Engineer: The target is 7,8-dihydroneopterin aldolase from Actinomycetes, an enzyme of folate biosynthesis. Its sequence is: MSRPLVADLISLTGLRVRAHHGVYPQERERGQEFVIDIVMHCDTTAAARCDNLAHTIDYVRVTREVVAIAAGEPVNLIETLAERIARRVLAQDFVDKVDVTVHKPGADVGASVDDVCVTIHRERATSG

The starting binder is a nanobody of 118 residues: EVQLVESGGGLVQPGGSLTLSCAASGSLFGVFLDAWYRQAPGKKRELVAGIDRDSSADYADSVKGRFTISRDNAKNSVYLQMNSLRAEDTAVYYCAVITYEQEYSVHWGQGTLVTVSS

This is the structural model for those sequences.
């Protein structure tokens, strides 16, 4: 049986963080809510067959590290935050590809919008 | 309101050791992670170590094997044992507590200076 092209997914959805990311002084001073969604592409077959945490993503550790990044040092752009999160998640075992969405619902864009967000897609480099 | 007070910083020779302490006071609900960050001159603040409620710890690669984070729940205190100190460890060290009630948020201490110099 050939392996399907679509990977299994483990998702962390709705990590809500109060942080000071942004370029404007009021953003740096007052802070605002950011919401982080992470979709990790992986193969869950071995973990399910053996019922064993050693064969799957440690999503508790991923959550801990992502929250520490998002709540930590402010950055100017939500694209930068997404990139740093993606890089750290891809350093985890069993993560082949990651989709990171950073929501900035309090962003002032001069119009009424429900949300402003960036989604990036990153994958581990293939070496053969 | 949470107040975090760091202590234990100072001047130390390369190869030396220091223990940083962080005492928390005030209303702390929903503690998710206790952490130490540091900021060297001209650099961005970086995570050094974190410890969760299950006492699982993570460390920055640059300090693994040299630094140990620990927590004393009875004293509401978090410690950073720093061994084999190097000049590049010179920084202001910040205690931080990350809480979750409806969102994660960070509470910072004032920082304590660690200088590693001959």
């Amino acid at each position: 049986m050939s392996r399907p092209l679509v990977a299994d997914l483990i998702s962390l959805t709705g990590l809500r963080v109060r942080a000071h990311h942004g370029v404007y002084p009021q953003e740096r001073e007052r802070g605002q809510e950011f919401v982080i969604d992470i979709v990790m592409h992986c193969d869950t077959t071995a973990a399910a067959r053996c019922d064993n945490l050693a064969h799957t993503i440690d999503y508790v550790r991923v959550t801990r590290e992502v929250v520490a990044i998002a709540a930590g040092e402010p950055v100017n752009l939500i694209e930068t935050l997404a990139e740093r999160i993606a890089r750290r998640v891809l350093a985890q075992d069993f993560v082949d590809k990651v989709d990171v969405t950073v929501h900035k619902p309090g962003a002032d864009v001069g119009a009424s919008v429900d949300d402003v967000c960036v989604t990036i897609h990153r994958e581990r480099a293939t070496s053969g | 309101e949470v107040q975090l007070v760091e202590s234990g910083g100072g001047l130390v020779q390369p190869g030396g050791s220091l223990t940083l302490s962080c005492a928390a006071s005030g209303s702390l609900f929903g503690v998710f992670l206790d952490a130490w960050y540091r900021q060297a001159p001209g650099k961005k603040r970086e995570l050094v170590a974190g410890i969760d409620r299950d006492s699982s710890a993570d460390y920055a690669d640059s300090v693994k094997g040299r630094f140990t984070i620990s927590r004393d729940n009875a004293k509401n205190s978090v410690y950073l044992q720093m061994n084999s100190l190097r000049a590049e460890d010179t920084a202001v060290y910040y205690c931080a507590v990350i809480t979750y009630e409806q969102e994660y948020s960070v509470h910072w201490g004032q920082g304590t200076l660690v200088t590693v110099s001959s």

Where on the target does it sit?

Analyst: The site spans a helical face running from Arg61 to Ala71, the loop after it, and a strand carrying Arg16, Val17 and Arg18. Numbering is sequential along each chain, with no antibody scheme. All structures and binding outcomes here come from computation rather than measurement.

Engineer: What happens with S56N and Q102G in the binder?

Analyst: Predicted affinity increases, and this mutant becomes the current lead. In CDR2, Asn56 only grazes the target's Arg64, as serine does. In CDR3, Gly102 gives up the backbone hydrogen bond that Gln102 makes to the target's Arg16. The contacts don't explain the gain, and neither mutation can be credited alone.

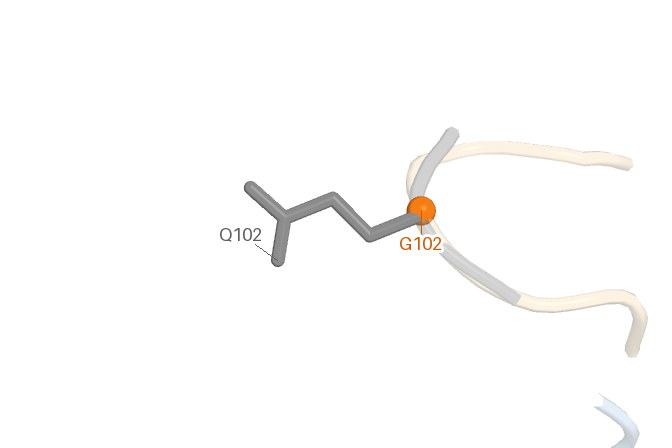
Q102G is shown with no target residue near enough to draw; in close-ups the old side chain is gray, the new one orange and target residues blue. Dashes in these pictures mark polar contacts in a single prediction; the description keeps to bonds found in a majority of the models.

Engineer: Keeping those two, what about L33K, D58F and Y104R?

Analyst: The modelled interface deteriorates severely, leaving no reliable pose. In the current lead, Leu33 in CDR1 hardly reaches the target, but Asp58 in CDR2 forms salt bridges with the target's Arg61 and Arg64. Tyr104 in CDR3 rests on the target's Val17 and Val67 and pairs its backbone with those of Arg16 and Arg18. Removing an acid and adding two positive charges probably suits this arginine-rich site poorly.

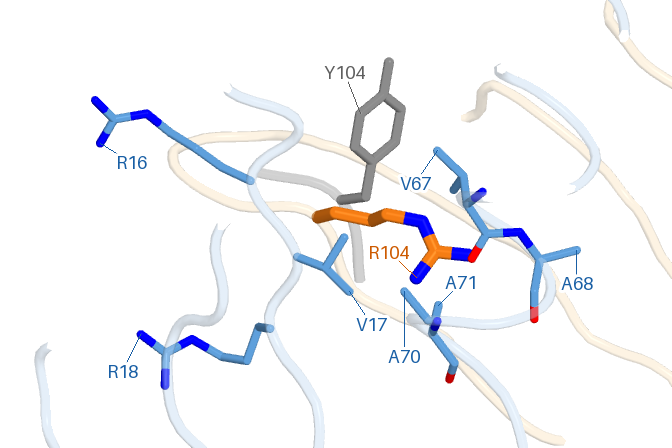
Y104R is laid onto the earlier design's pose, near target residues including Arg16, Val17, Arg18 and Val67.

Engineer: And Y104W alone?

Analyst: Predicted affinity decreases sharply. The mutant cannot be placed with confidence, so there are no new contacts to compare. Tryptophan is still aromatic, but its larger ring may not fit against the target's Val17 and Val67 while the backbone stays paired with the strand.

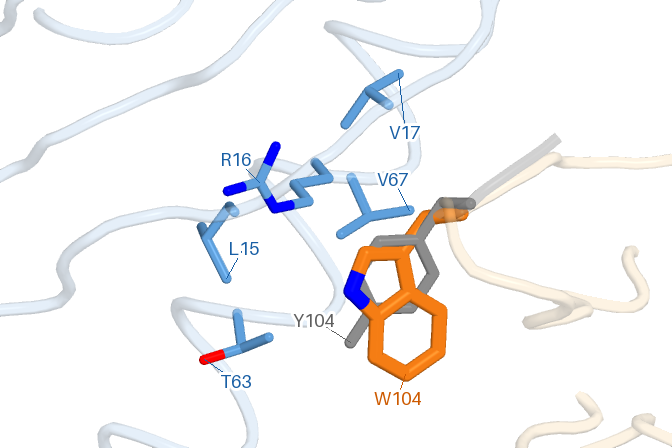
Y104W is shown with the target's Leu15, Arg16, Val17, Thr63 and Val67.

Engineer: How does V106I fare?

Analyst: The modelled interface improves, so Ile106 joins Asn56 and Gly102 in the current lead. This CDR3 position lies against the target's Ala71 before and after. Isoleucine keeps valine's branched shape and adds one carbon, which plausibly fills the same hydrophobic contact more snugly.

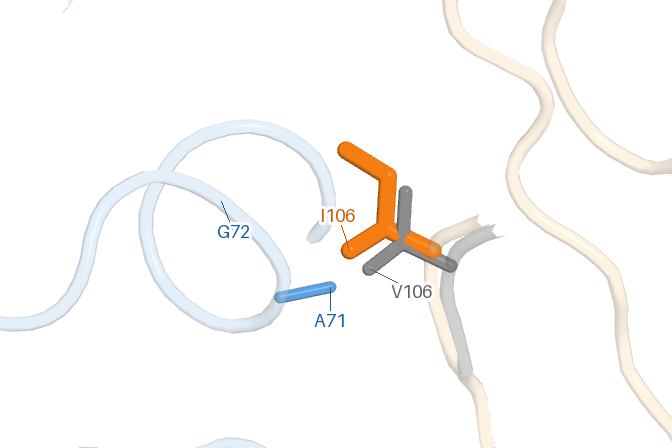
V106I is shown beside the target's Ala71 and Gly72.

Engineer: What do D58E and E103D do together?

Analyst: They bring a large decrease in predicted affinity. Glu58 keeps the salt bridge to the target's Arg64, but loses the one to Arg61 and the packing against Glu65. In CDR3, Asp103 still lies along the target's strand and gains a salt bridge with Arg18. Both mutations preserve charge, which suggests that the reach of an acid matters too.

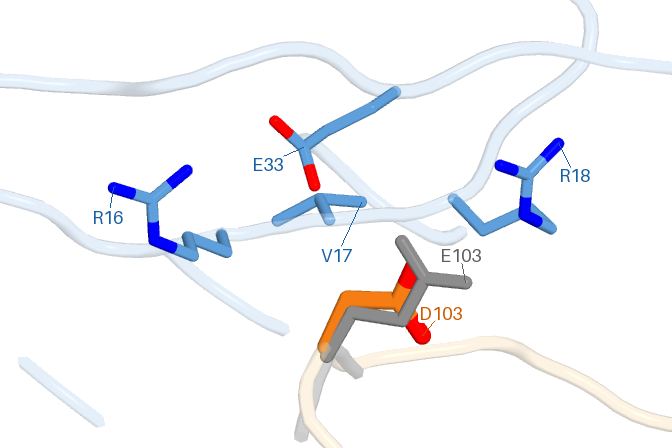
E103D is shown with the target's Arg16, Val17, Arg18 and Glu33.

Engineer: What about F32D, L33I and Y100W?

Analyst: Here the modelled interface deteriorates greatly. Phe32 in CDR1 covers the target's Arg64 and Val67, whereas Asp32 makes no lasting contact. Ile33 now meets those same residues, and Trp100 brushes the target's Arg16, where Tyr100 has no stable partner. Losing the phenyl ring is a plausible cause, though this mutant doesn't isolate it.

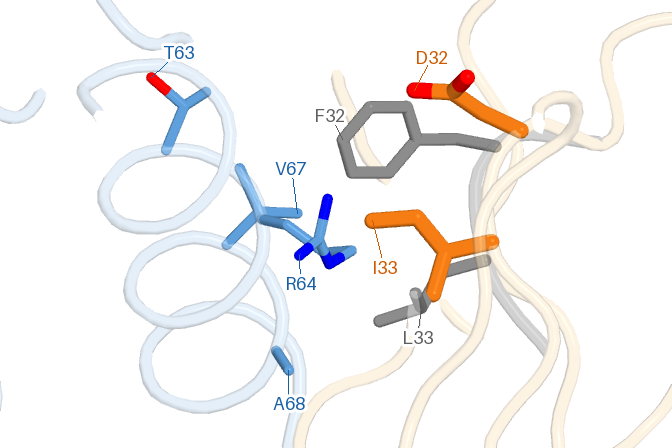
L33I and F32D are shown with the target's Thr63, Arg64, Val67 and Ala68.

Engineer: What does Y104V give?

Analyst: A steep decrease in predicted affinity, with no dependable pose. Valine is hydrophobic and suits strands, but is probably too short to span the target's Val17 and Val67 as tyrosine does. Taken with tryptophan, this points to a need for a particular shape.

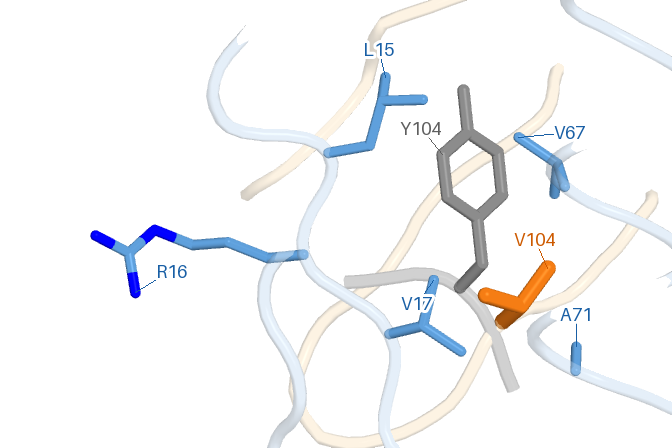
Y104V is shown with the target's Leu15, Arg16, Val17, Val67 and Ala71.

Engineer: And F32E with I98F?

Analyst: The modelled interface deteriorates markedly. Glu32 loses phenylalanine's hold on the target's Arg64 and Val67. In CDR3, Phe98 keeps isoleucine's contacts with the target's Val67 and Ala68 and adds Ala71. Elsewhere, the binder's Leu47, Asp52 and Asp58 stop packing against the target's Ala68, Arg64 and Glu65, respectively. Either mutation might shift how the nanobody sits on the helix.

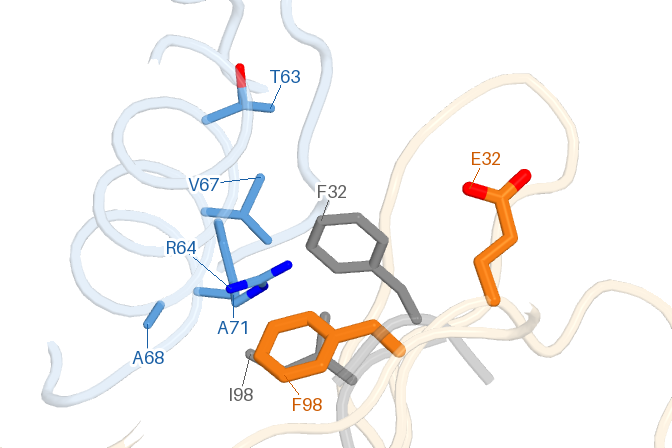
I98F and F32E are shown with the target's Thr63, Arg64, Val67, Ala68 and Ala71.

Engineer: How does Y104W behave now that Ile106 is present?

Analyst: Predicted affinity again decreases sharply, and no trustworthy pose emerges. The nearby isoleucine apparently does nothing to help tryptophan take tyrosine's place between the target's strand and helix.

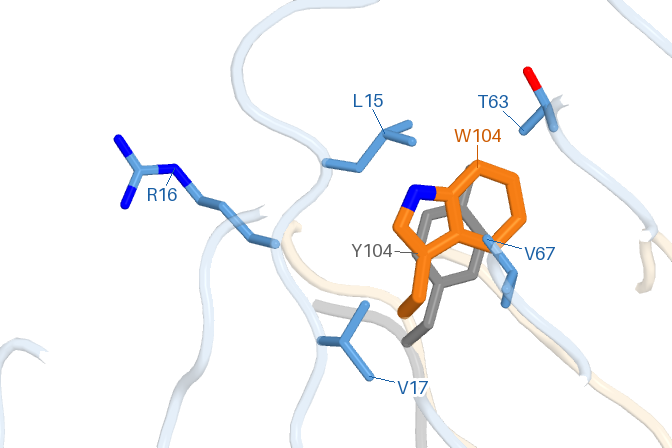
Y104W appears beside the target's Leu15, Arg16, Val17, Thr63 and Val67.

Engineer: What about Y59W and E103Q?

Analyst: With that pair, predicted affinity decreases. Binder position 59 only skims the target's Arg88 with either ring. Gln103 keeps the packing along the strand and replaces a like-charge approach to the target's Glu33 with a hydrogen bond. That looks favorable, so the contacts don't account for the result. Perhaps a negative charge is useful beside the target's Arg16 and Arg18, or Trp59 has its own cost.

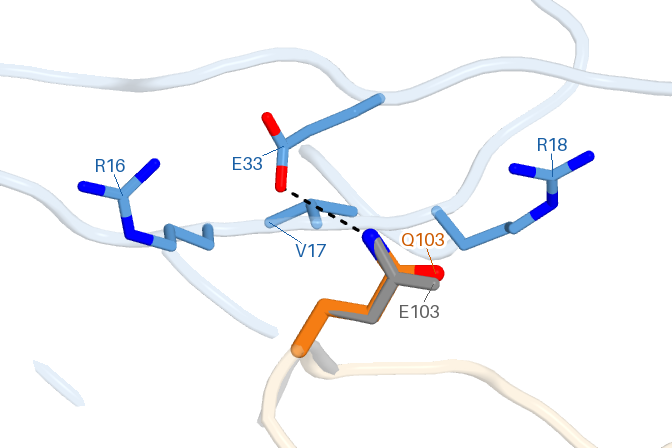
E103Q is shown with the target's Arg16, Val17, Arg18 and Glu33.

Engineer: What follows from D52Y?

Analyst: A large deterioration of the modelled interface. Asp52 in CDR2 forms a salt bridge with the target's Arg64, while tyrosine merely leans on it. The binder's Asp54 picks up a bridge to that arginine, but Asp58 loses its own, along with its packing against the target's Glu65. The binder's Leu47 also leaves the target's Ala68. A bulky neutral ring seems to disturb the cluster of acids around Arg64.

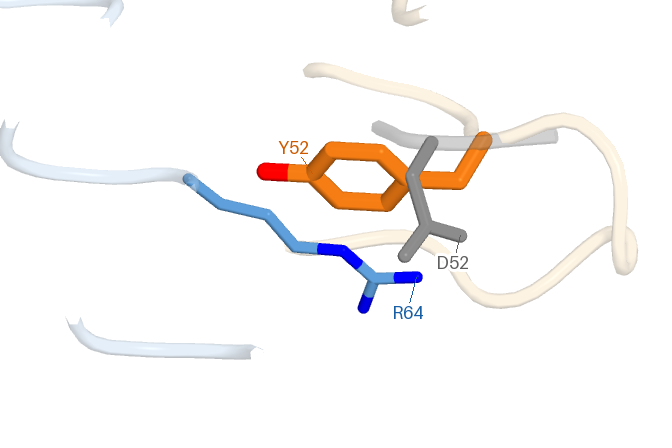
D52Y is shown beside the target's Arg64.

Engineer: And F32H, D58S and E103D combined?

Analyst: Predicted affinity decreases greatly. His32 has no consistent contact in place of phenylalanine's packing, and Ser58 loses the salt bridges to the target's Arg61 and Arg64. Asp103 lies against the target's Arg16, but no longer Val17 or Arg18. All three CDRs give something up, so the blame can't be assigned to one.

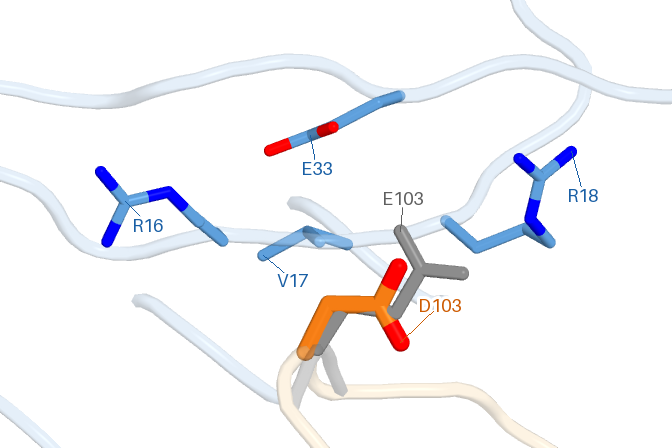
E103D appears beside the target's Arg16, Val17, Arg18 and Glu33.

Engineer: How about G102Q with I106Y?

Analyst: The modelled interface deteriorates so far that no credible pose remains. Gly102 scarcely meets the target's Arg16, and glutamine is accommodated there in the starting design. Suspicion therefore falls on Tyr106, which may be too big for isoleucine's place against the target's Ala71, though the pair leaves that unproven.

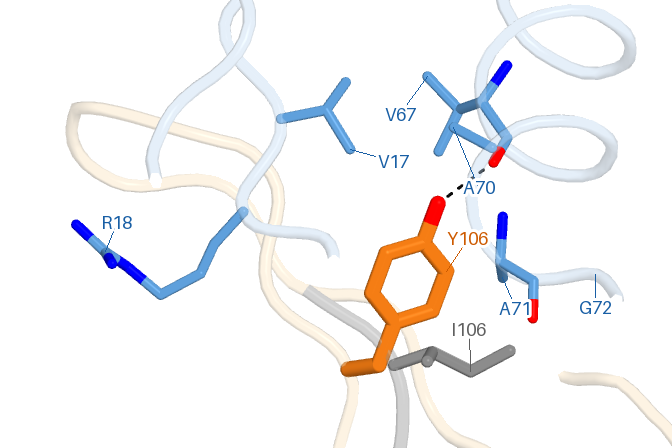
I106Y is shown with target residues including Val67, Ala70, Ala71 and Gly72.

Engineer: What does F32Y do?

Analyst: It decreases predicted affinity. Tyr32 still covers the target's Arg64 and Val67, but the binder's Asp58 no longer packs against the target's Glu65. The only chemical difference is a hydroxyl, which may be awkward to accommodate in this partly hydrophobic contact.

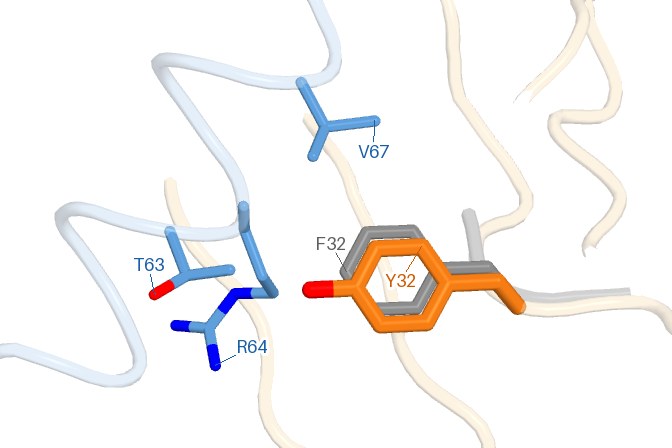
F32Y is shown with the target's Thr63, Arg64 and Val67.

Engineer: And D52Q?

Analyst: Predicted affinity decreases, though less than with tyrosine there. Gln52 stays against the target's Arg64, with a hydrogen bond replacing the salt bridge, and the binder's Asp58 loses its packing against the target's Glu65. Both neutral replacements fall short, suggesting that the charge matters and that tyrosine's bulk adds a further penalty.

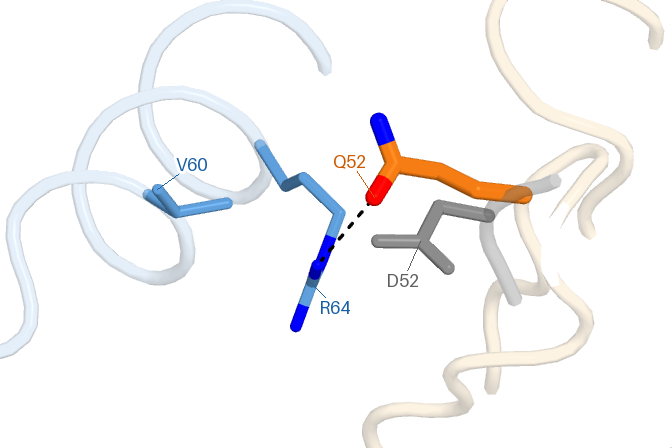
D52Q is shown with the target's Val60 and Arg64.

Engineer: What about D34R, T99F and E101R?

Analyst: The modelled interface improves, and all three enter the current lead. None of these binder positions, 34 in CDR1 or 99 and 101 in CDR3, holds a steady contact with the target before or after. An effect on loop shape is possible, but the contacts offer no explanation.

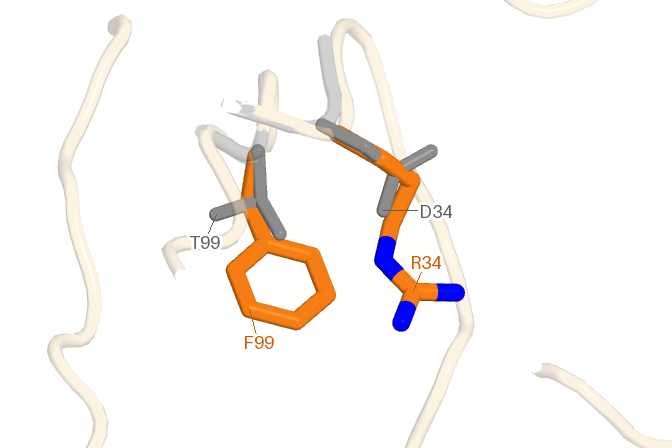
D34R and T99F are shown with no target residue near enough to draw.

Engineer: Which design is best overall?

Analyst: The one carrying D34R, S56N, T99F, E101R, Q102G and V106I. Its predicted affinity increases greatly over the start, and its interface is modelled with confidence. Its sequence is: EVQLVESGGGLVQPGGSLTLSCAASGSLFGVFLRAWYRQAPGKKRELVAGIDRDSNADYADSVKGRFTISRDNAKNSVYLQMNSLRAEDTAVYYCAVIFYRGEYSIHWGQGTLVTVSS

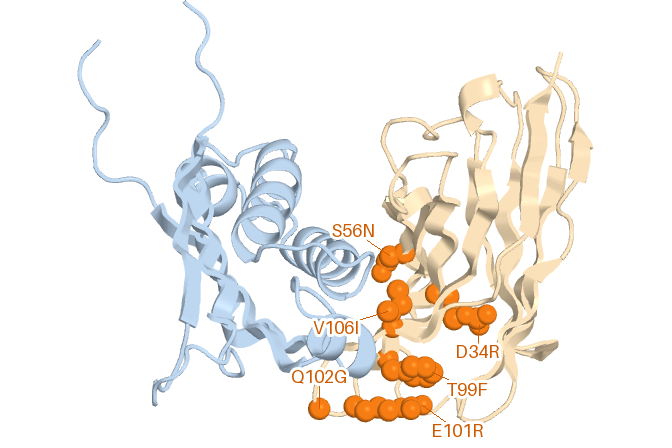
The whole final complex is shown with the target pale blue, the binder pale orange and side chains that differ from the start as orange spheres.

Engineer: So what does this target want from a binder?

Analyst: The predictions favor closely fitted hydrophobic contacts flanked by acids. The binder's Tyr104 pairs with the target's strand while its ring spans Val17 and Val67. The binder's Phe32, Ile98 and Ile106 cover the helix from Arg64 to Ala71, supported by framework residues Tyr37, Leu47 and Trp108.

For charge, they favor short acids at binder positions 52 and 58, facing the target's Arg64 and Arg61, and more tentatively Glu103 beside the target's Arg18. In the final model, the framework's Arg45 and Asp61 also form salt bridges with the target's Glu73 and Arg88, respectively.

They disfavor replacing the binder's Tyr104 with either a larger or a smaller side chain, making Phe32 more polar, or neutralizing Asp52. On the evidence of combined mutations only, they also argue against changing Asp58 or putting a large ring at position 106.